# Shaping a nanobody against TsaB, swap by swap

The target is TsaB from Candidatus Levybacteria, the dimerization subunit of a complex that adds a threonylcarbamoyl group to tRNA. The site is a largely helical surface that mixes hydrophobic, polar and charged side chains.

Target sequence: MRNLLIIDTSDNKTIKIALEIDGRKEIVISDSKKLKSQTCLITIKQILEKKNLKPEDLSEIKVNKGPGSFTGLRVGISIANTFSHFLKIPVNGRKIGEIEEPVYN

The binder is a 119-residue nanobody, starting from: QVQLVESGGGLVQAGGSLRLSCAASGYTDGILGMGWYRQAPGKERELVAGIISVEGSTYYADSVKGRFTISRDNAKNTVYLQMNSLKPEDTAVYYCAADAVDKGGRPYWGQGTQVTVSS

Predicted starting complex, target first:
Amino acid sequence: MRNLLIIDTSDNKTIKIALEIDGRKEIVISDSKKLKSQTCLITIKQILEKKNLKPEDLSEIKVNKGPGSFTGLRVGISIANTFSHFLKIPVNGRKIGEIEEPVYN
Amino acid sequence: QVQLVESGGGLVQAGGSLRLSCAASGYTDGILGMGWYRQAPGKERELVAGIISVEGSTYYADSVKGRFTISRDNAKNTVYLQMNSLKPEDTAVYYCAADAVDKGGRPYWGQGTQVTVSS
Repeated sequence: MRNLLIIDTSDNKTIKIALEIDGRKEIVISDSKKLKSQTCLITIKQILEKKNLKPEDLSEIKVNKGPGSFTGLRVGISIANTFSHFLKIPVNGRKIGEIEEPVYN
Repeated sequence: QVQLVESGGGLVQAGGSLRLSCAASGYTDGILGMGWYRQAPGKERELVAGIISVEGSTYYADSVKGRFTISRDNAKNTVYLQMNSLKPEDTAVYYCAADAVDKGGRPYWGQGTQVTVSS
């Protein structure tokens, strides 16, 4: 089963999280709030729980690396890198263990 | 900034148990995961166990599965490593680490605590 988590925090005002399960995609968009990293983590938890999935069930992560807002990109990329680190899954098709880096403007 | 304070290391006989603690302070809202690494003399630092703040998913190195348990007290921003059935091969400096948003997912490190397992 291919479970793809997609993280887009490139915009300062919104957090977009999608979960693609064997090619079928569900998208959740949240307003950016205080503690943006916690909002992003909660949103990821909620979309996984809705599909009865745990983070260990993810097979890969895609994250919007930019160009975009420095502050926004840092949140999403940091979460993606942490998940890759502990779950041993690739980010943006990179080799496991390779950190994704943002592209700033 | 995140500060990590470790405790619980020491000398123990093979087959014994130890519990390591690591308390995080400072900007803890940006902590995405916490874990324990170890480094034996002449060896590279290796990830031993980790826990992700979302849902509490855990990772264990094969060499410690079934013997070590990582847990987290979210109210205290503290992570624990319960180490049972210790072997001389577990002898190392154990480091607490916290992956954080402000470092792009790279960890903050604790000072390290020595664990020595004698035969």

Every structure and outcome here is computed by structure prediction, and none is a binding measurement. Residues are numbered sequentially along each chain, not by an antibody scheme. Each variant is built on the best design so far, called the template, and compared with it.

## D29L

What happens when D29L puts leucine in place of a CDR1 aspartate? The variant ranks worse. Binder D29 makes a backbone hydrogen bond to target Q38, while the leucine variant cannot be placed reliably, leaving the cause unclear. The starting design remains the template.

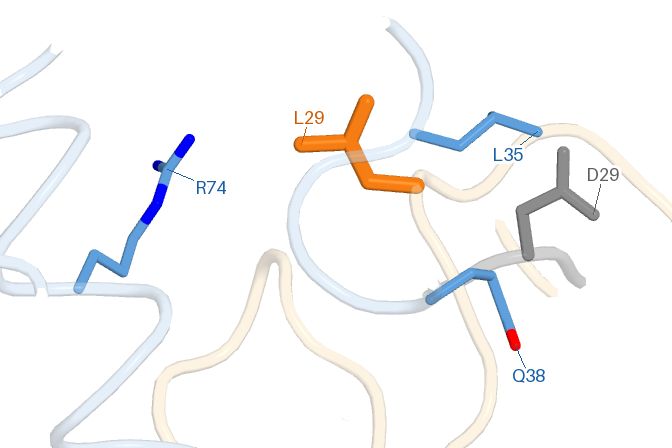
D29L laid onto the earlier pose, with the old side chain gray, the new one orange, and target L35, Q38 and R74 blue. These views use one predicted model apiece and draw its polar contacts as dashes; the text follows the consensus of the predictions, so the two can differ.

## D99I

How does D99I fare in CDR3? It is predicted to stabilize the complex and is carried forward. The aspartate touches target T82 and hydrogen-bonds to H85. Isoleucine gives up that bond but rests against target T82, H85 and F86, suggesting that this partly aromatic patch prefers a hydrophobic partner to a charge. Binder V101 and D102 also gain backbone hydrogen bonds to target R74.

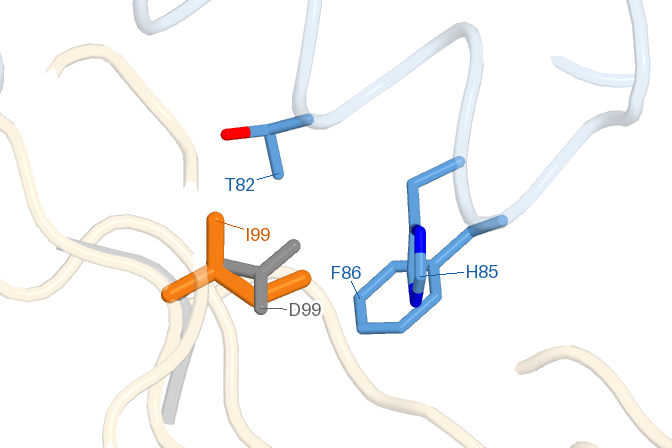
D99I beside target T82, H85 and F86.

## I52R

What does I52R do in CDR2? It ranks far lower and is dropped. The isoleucine leans on target F83, and with arginine the model finds no dependable arrangement. A long, charged side chain is probably hard to accommodate in such nonpolar surroundings.

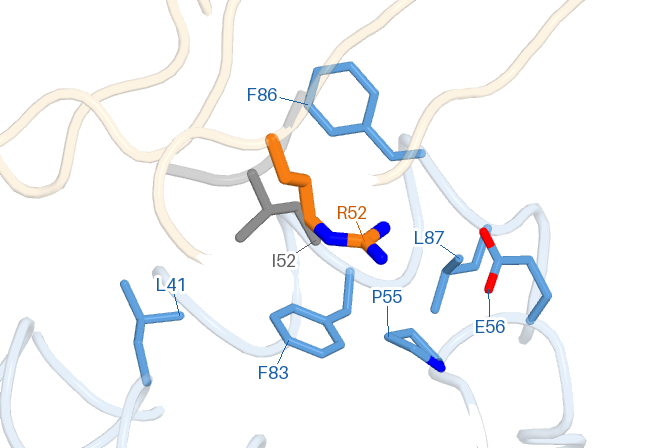
I52R with target L41, P55, E56, F83, F86 and L87.

## G33N

What comes of adding a side chain in CDR1 with G33N? The swap is expected to hurt badly, so glycine stays. Binder G33 only grazes target T82 and F86, and the variant's pose is uncertain. The position may need glycine's small size or its backbone flexibility.

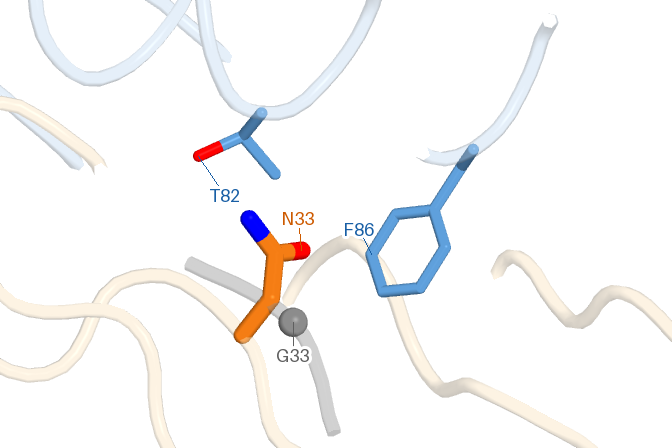
G33N near target T82 and F86.

## I52Y

How does an aromatic ring compare at binder position 52? I52Y ranks far worse and is set aside. Isoleucine's contact with target F83 gives way to a pose too uncertain to read. Since tyrosine is neutral, bulk or polarity seems a likelier shared problem with arginine than charge alone.

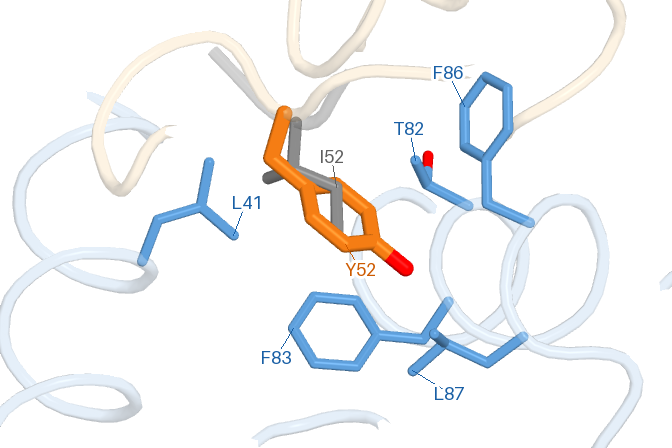
I52Y among target L41, T82, F83, F86 and L87.

## G105A

Does the extra methyl group of G105A matter in CDR3? The variant ranks about the same, and the template is unchanged. Glycine's backbone hydrogen bond to target S78 is replaced by faint contact with target N81, I99, E100 and E101. Binder D29 and V101 also lose their bonds to target Q38 and S78, respectively, apparently at little net cost.

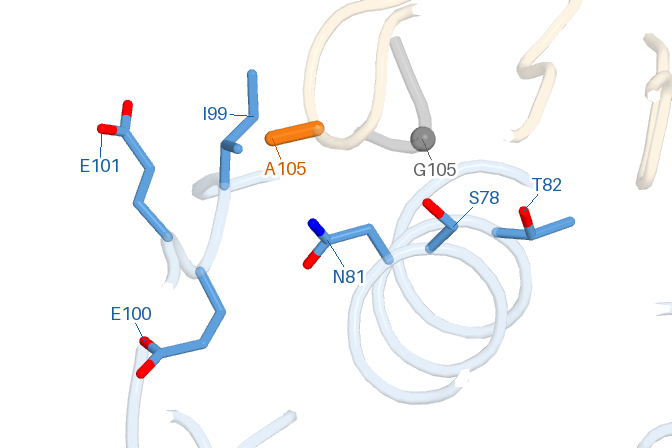
G105A with target S78, N81, T82, I99, E100 and E101.

## L32I + G50L + A100K

What if all three CDRs change through L32I + G50L + A100K? The result is expected to be a weaker binder and is not kept. Binder residue 32 holds on to target S78 and I79 but trades T82 for L41. Binder L50 presses against target F86, which glycine only skims, and residue 100 stays at the fringe of target S78.

Elsewhere, binder D29, I52 and E55 lose their contacts with target Q38, F83 and P55, respectively. The added leucine might displace CDR2, but no single swap can be blamed.

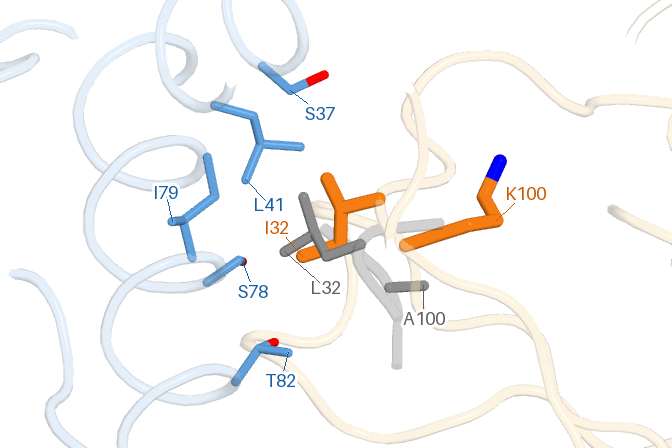
L32I and A100K with target S37, L41, S78, I79 and T82.

## V54I

What is one more carbon worth in CDR2? V54I ranks higher and joins the template. Valine contacts target Q38 and I42, whereas isoleucine sits against L41, K45, P55 and F83. Binder I52 also picks up target P55 and T82. Fuller hydrophobic packing plausibly outweighs the losses, which include backbone hydrogen bonds to target Q38 and R74.

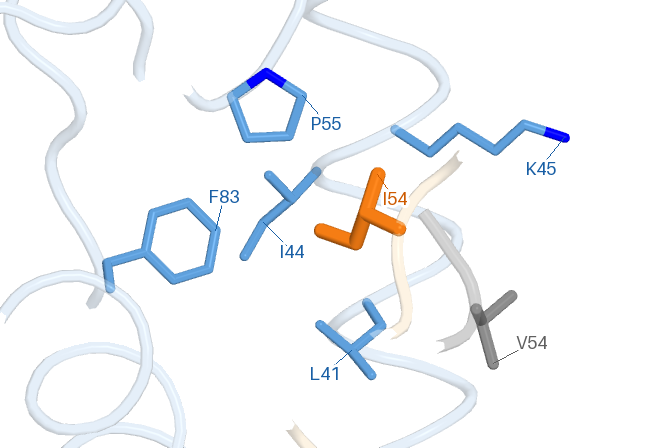
V54I, with the old binder laid onto the new pose, beside target L41, I44, K45, P55 and F83.

## D29S + I52L + I54T

Where does D29S + I52L + I54T land? It ranks lower and is discarded. Binder residue 29 remains marginal at target Q38, and residue 52 keeps target F83 while exchanging P55, T82 and L87 for F86. Threonine at binder position 54 loses isoleucine's packing and merely brushes target Q38 and L41. Framework Y37 also loses its hydrogen bonds to target H85. The smaller, more polar threonine is a reasonable suspect, though it is not tested alone.

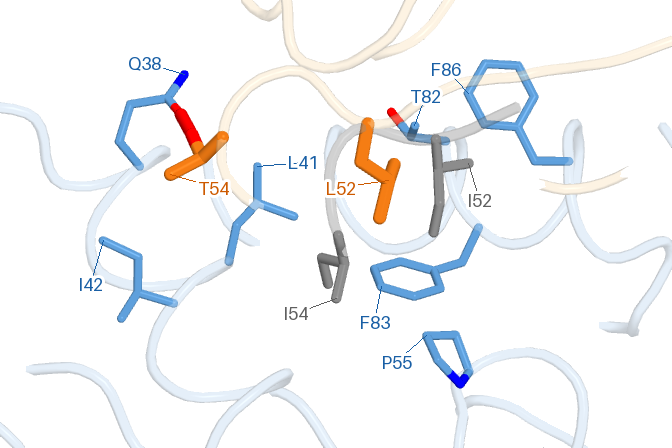
I52L and I54T with target Q38, L41, I42, P55, T82, F83 and F86.

## E55V

Does removing a CDR2 charge with E55V change anything? The ranking hardly moves, so the template keeps glutamate. Binder E55 lies against target K45, close to the like charge of E49. Valine removes that possible repulsion and contacts target K45 and P55. However, binder I52 and I54 both lose target P55, and I54 also loses K45, so gains and losses may cancel.

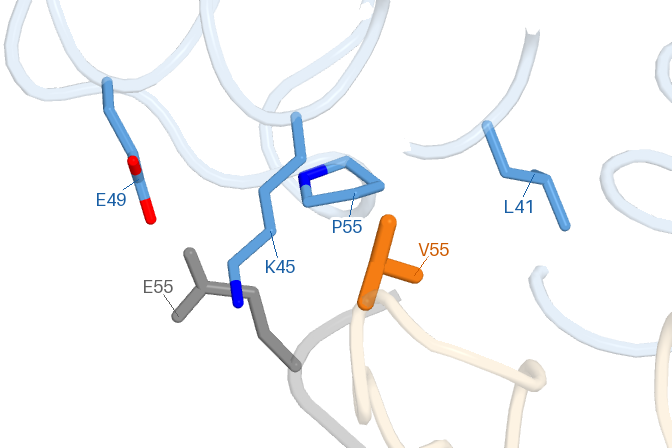
E55V near target L41, K45, E49 and P55.

## A97W

How is A97W received at the base of CDR3? It is predicted to destabilize the complex greatly, and alanine stays. Binder A97 already meets target F86, and tryptophan reaches H85 too. Other contacts appear, but binder I52 loses target P55 and T82, and framework L47 loses target K88. The large ring may force the surfaces into a poorer fit.

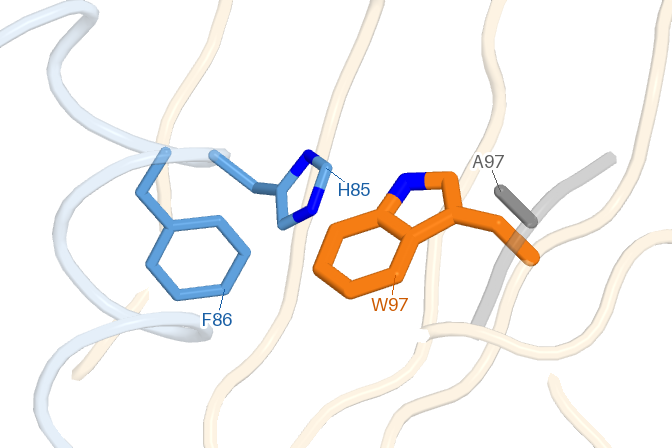
A97W beside target H85 and F86.

## G50K

What follows from placing lysine in CDR2 with G50K? The variant ranks far worse and goes no further. Binder G50 sits just within reach of target F86, and the lysine variant yields no trustworthy pose. Limited room would fit both this result and the earlier combination containing G50L, and burying a charge could add to the cost.

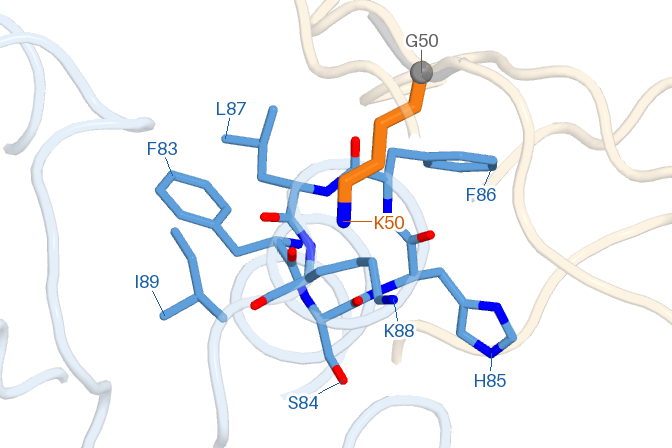
G50K laid onto the earlier pose, alongside target residues F83 through I89.

## S57Y

What does S57Y bring to CDR2? It is expected to help and becomes part of the template. Serine touches target P55 and hydrogen-bonds to E56. Tyrosine drops that bond and spreads across target K45, P55 and F83, while binder I52 and I54 give up some of their contact there. Its broad ring probably covers this nonpolar surface more effectively. Binder V101 also regains its backbone bond to target R74.

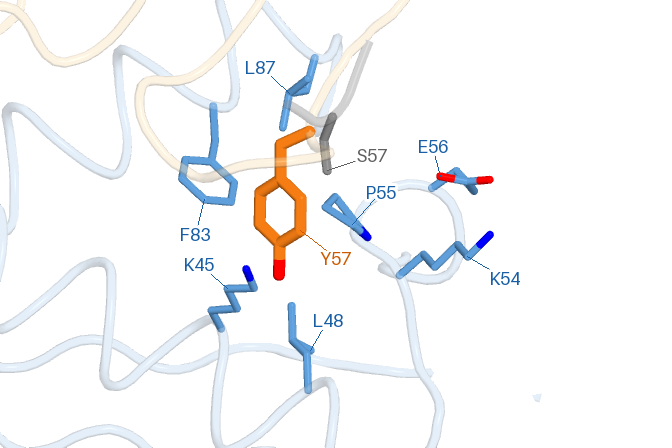
S57Y with target K45, L48, K54, P55, E56, F83 and L87.

## E55V + D102S + R106G

What happens when E55V + D102S + R106G removes three charged side chains? The variant is expected to be a stronger binder and becomes the template. Binder E55 by now has only a glancing contact with target K45, whereas valine nestles against L41 and K45. Binder S102 preserves the backbone hydrogen bond to target R74. Binder G106 forfeits a salt bridge to target E101 and only skims target I99.

Valine's packing may contribute, but E55V alone makes little difference on an earlier template, so the credit belongs to the set.

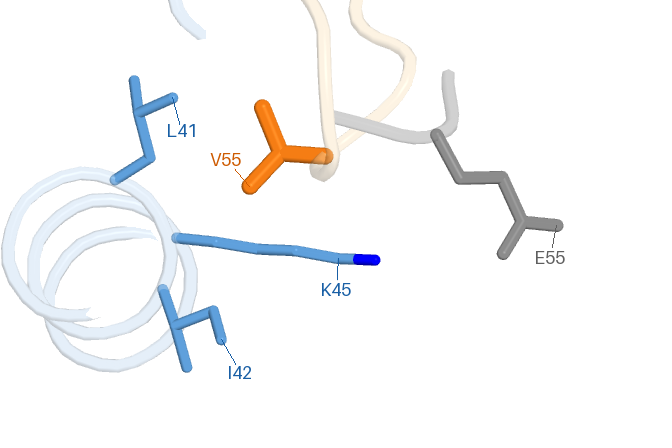
E55V beside target L41, I42 and K45.

## V55Y

How does a ring fare at binder position 55? V55Y is expected to hurt, and valine is retained. Tyrosine leaves target L41, keeps K45 and reaches I44, L48 and P55. Meanwhile, binder Y57 shifts from target K45 and F83 toward K54 and E56. The two tyrosines may be competing for one patch.

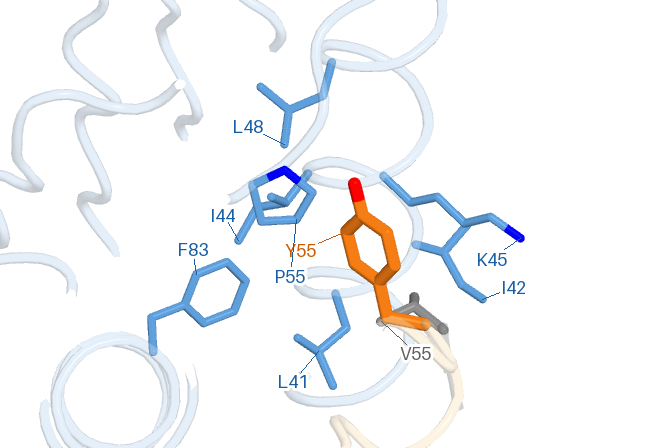
V55Y among target L41, I42, I44, K45, L48, P55 and F83.

## I52L

Does moving a branch point with I52L matter? The variant ranks about level with the template, which stands. Leucine keeps isoleucine's contacts with target T82 and L87 and trades L41 for F83, which binder Y57 loses. Taken with the arginine and tyrosine results, this suggests a need for a medium-sized aliphatic side chain, with some freedom in shape.

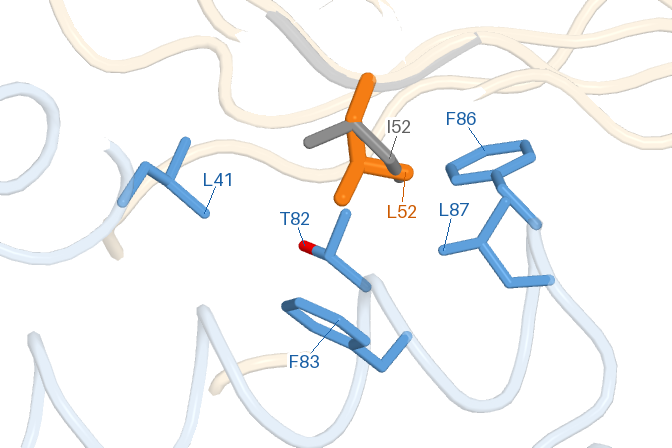
I52L with target L41, T82, F83, F86 and L87.

## The resulting design

The best design carries V54I + E55V + S57Y + D99I + D102S + R106G. It ranks far better than the start, and its interface is predicted with confidence.

Final sequence: QVQLVESGGGLVQAGGSLRLSCAASGYTDGILGMGWYRQAPGKERELVAGIISIVGYTYYADSVKGRFTISRDNAKNTVYLQMNSLKPEDTAVYYCAAIAVSKGGGPYWGQGTQVTVSS

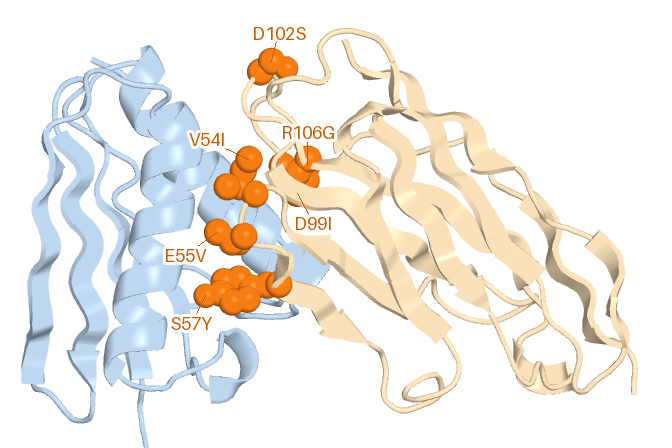
The whole final complex, with the target pale blue, the binder pale orange, and side chains that differ from the start as orange spheres.

## What this target wants from a binder

The predictions favor hydrophobic side chains sized to fit the target's helices. In CDR2, that means isoleucine or leucine at 52, isoleucine at 54 and tyrosine at 57. Together with binder V55, these positions cover target L41, I42, K45, P55, F83 and L87. Valine at 55 is favored as part of a set with binder S102 and G106.

In CDR3, the predictions favor isoleucine over aspartate at 99, against target T82, H85 and F86, with a small alanine at 97. Polar contacts accompany this packing: framework Y37 hydrogen-bonds to target H85, and binder S102 makes a backbone bond to target R74.

On the binder, the predictions argue against arginine or tyrosine at 52, tryptophan at 97, tyrosine at 55 beside Y57, and leucine at 29. Glycines 33 and 50 also look best left alone, even though they make little contact themselves. Added bulk is favored where it appears to cover open nonpolar surface, and disfavored where it seems to crowd an existing fit.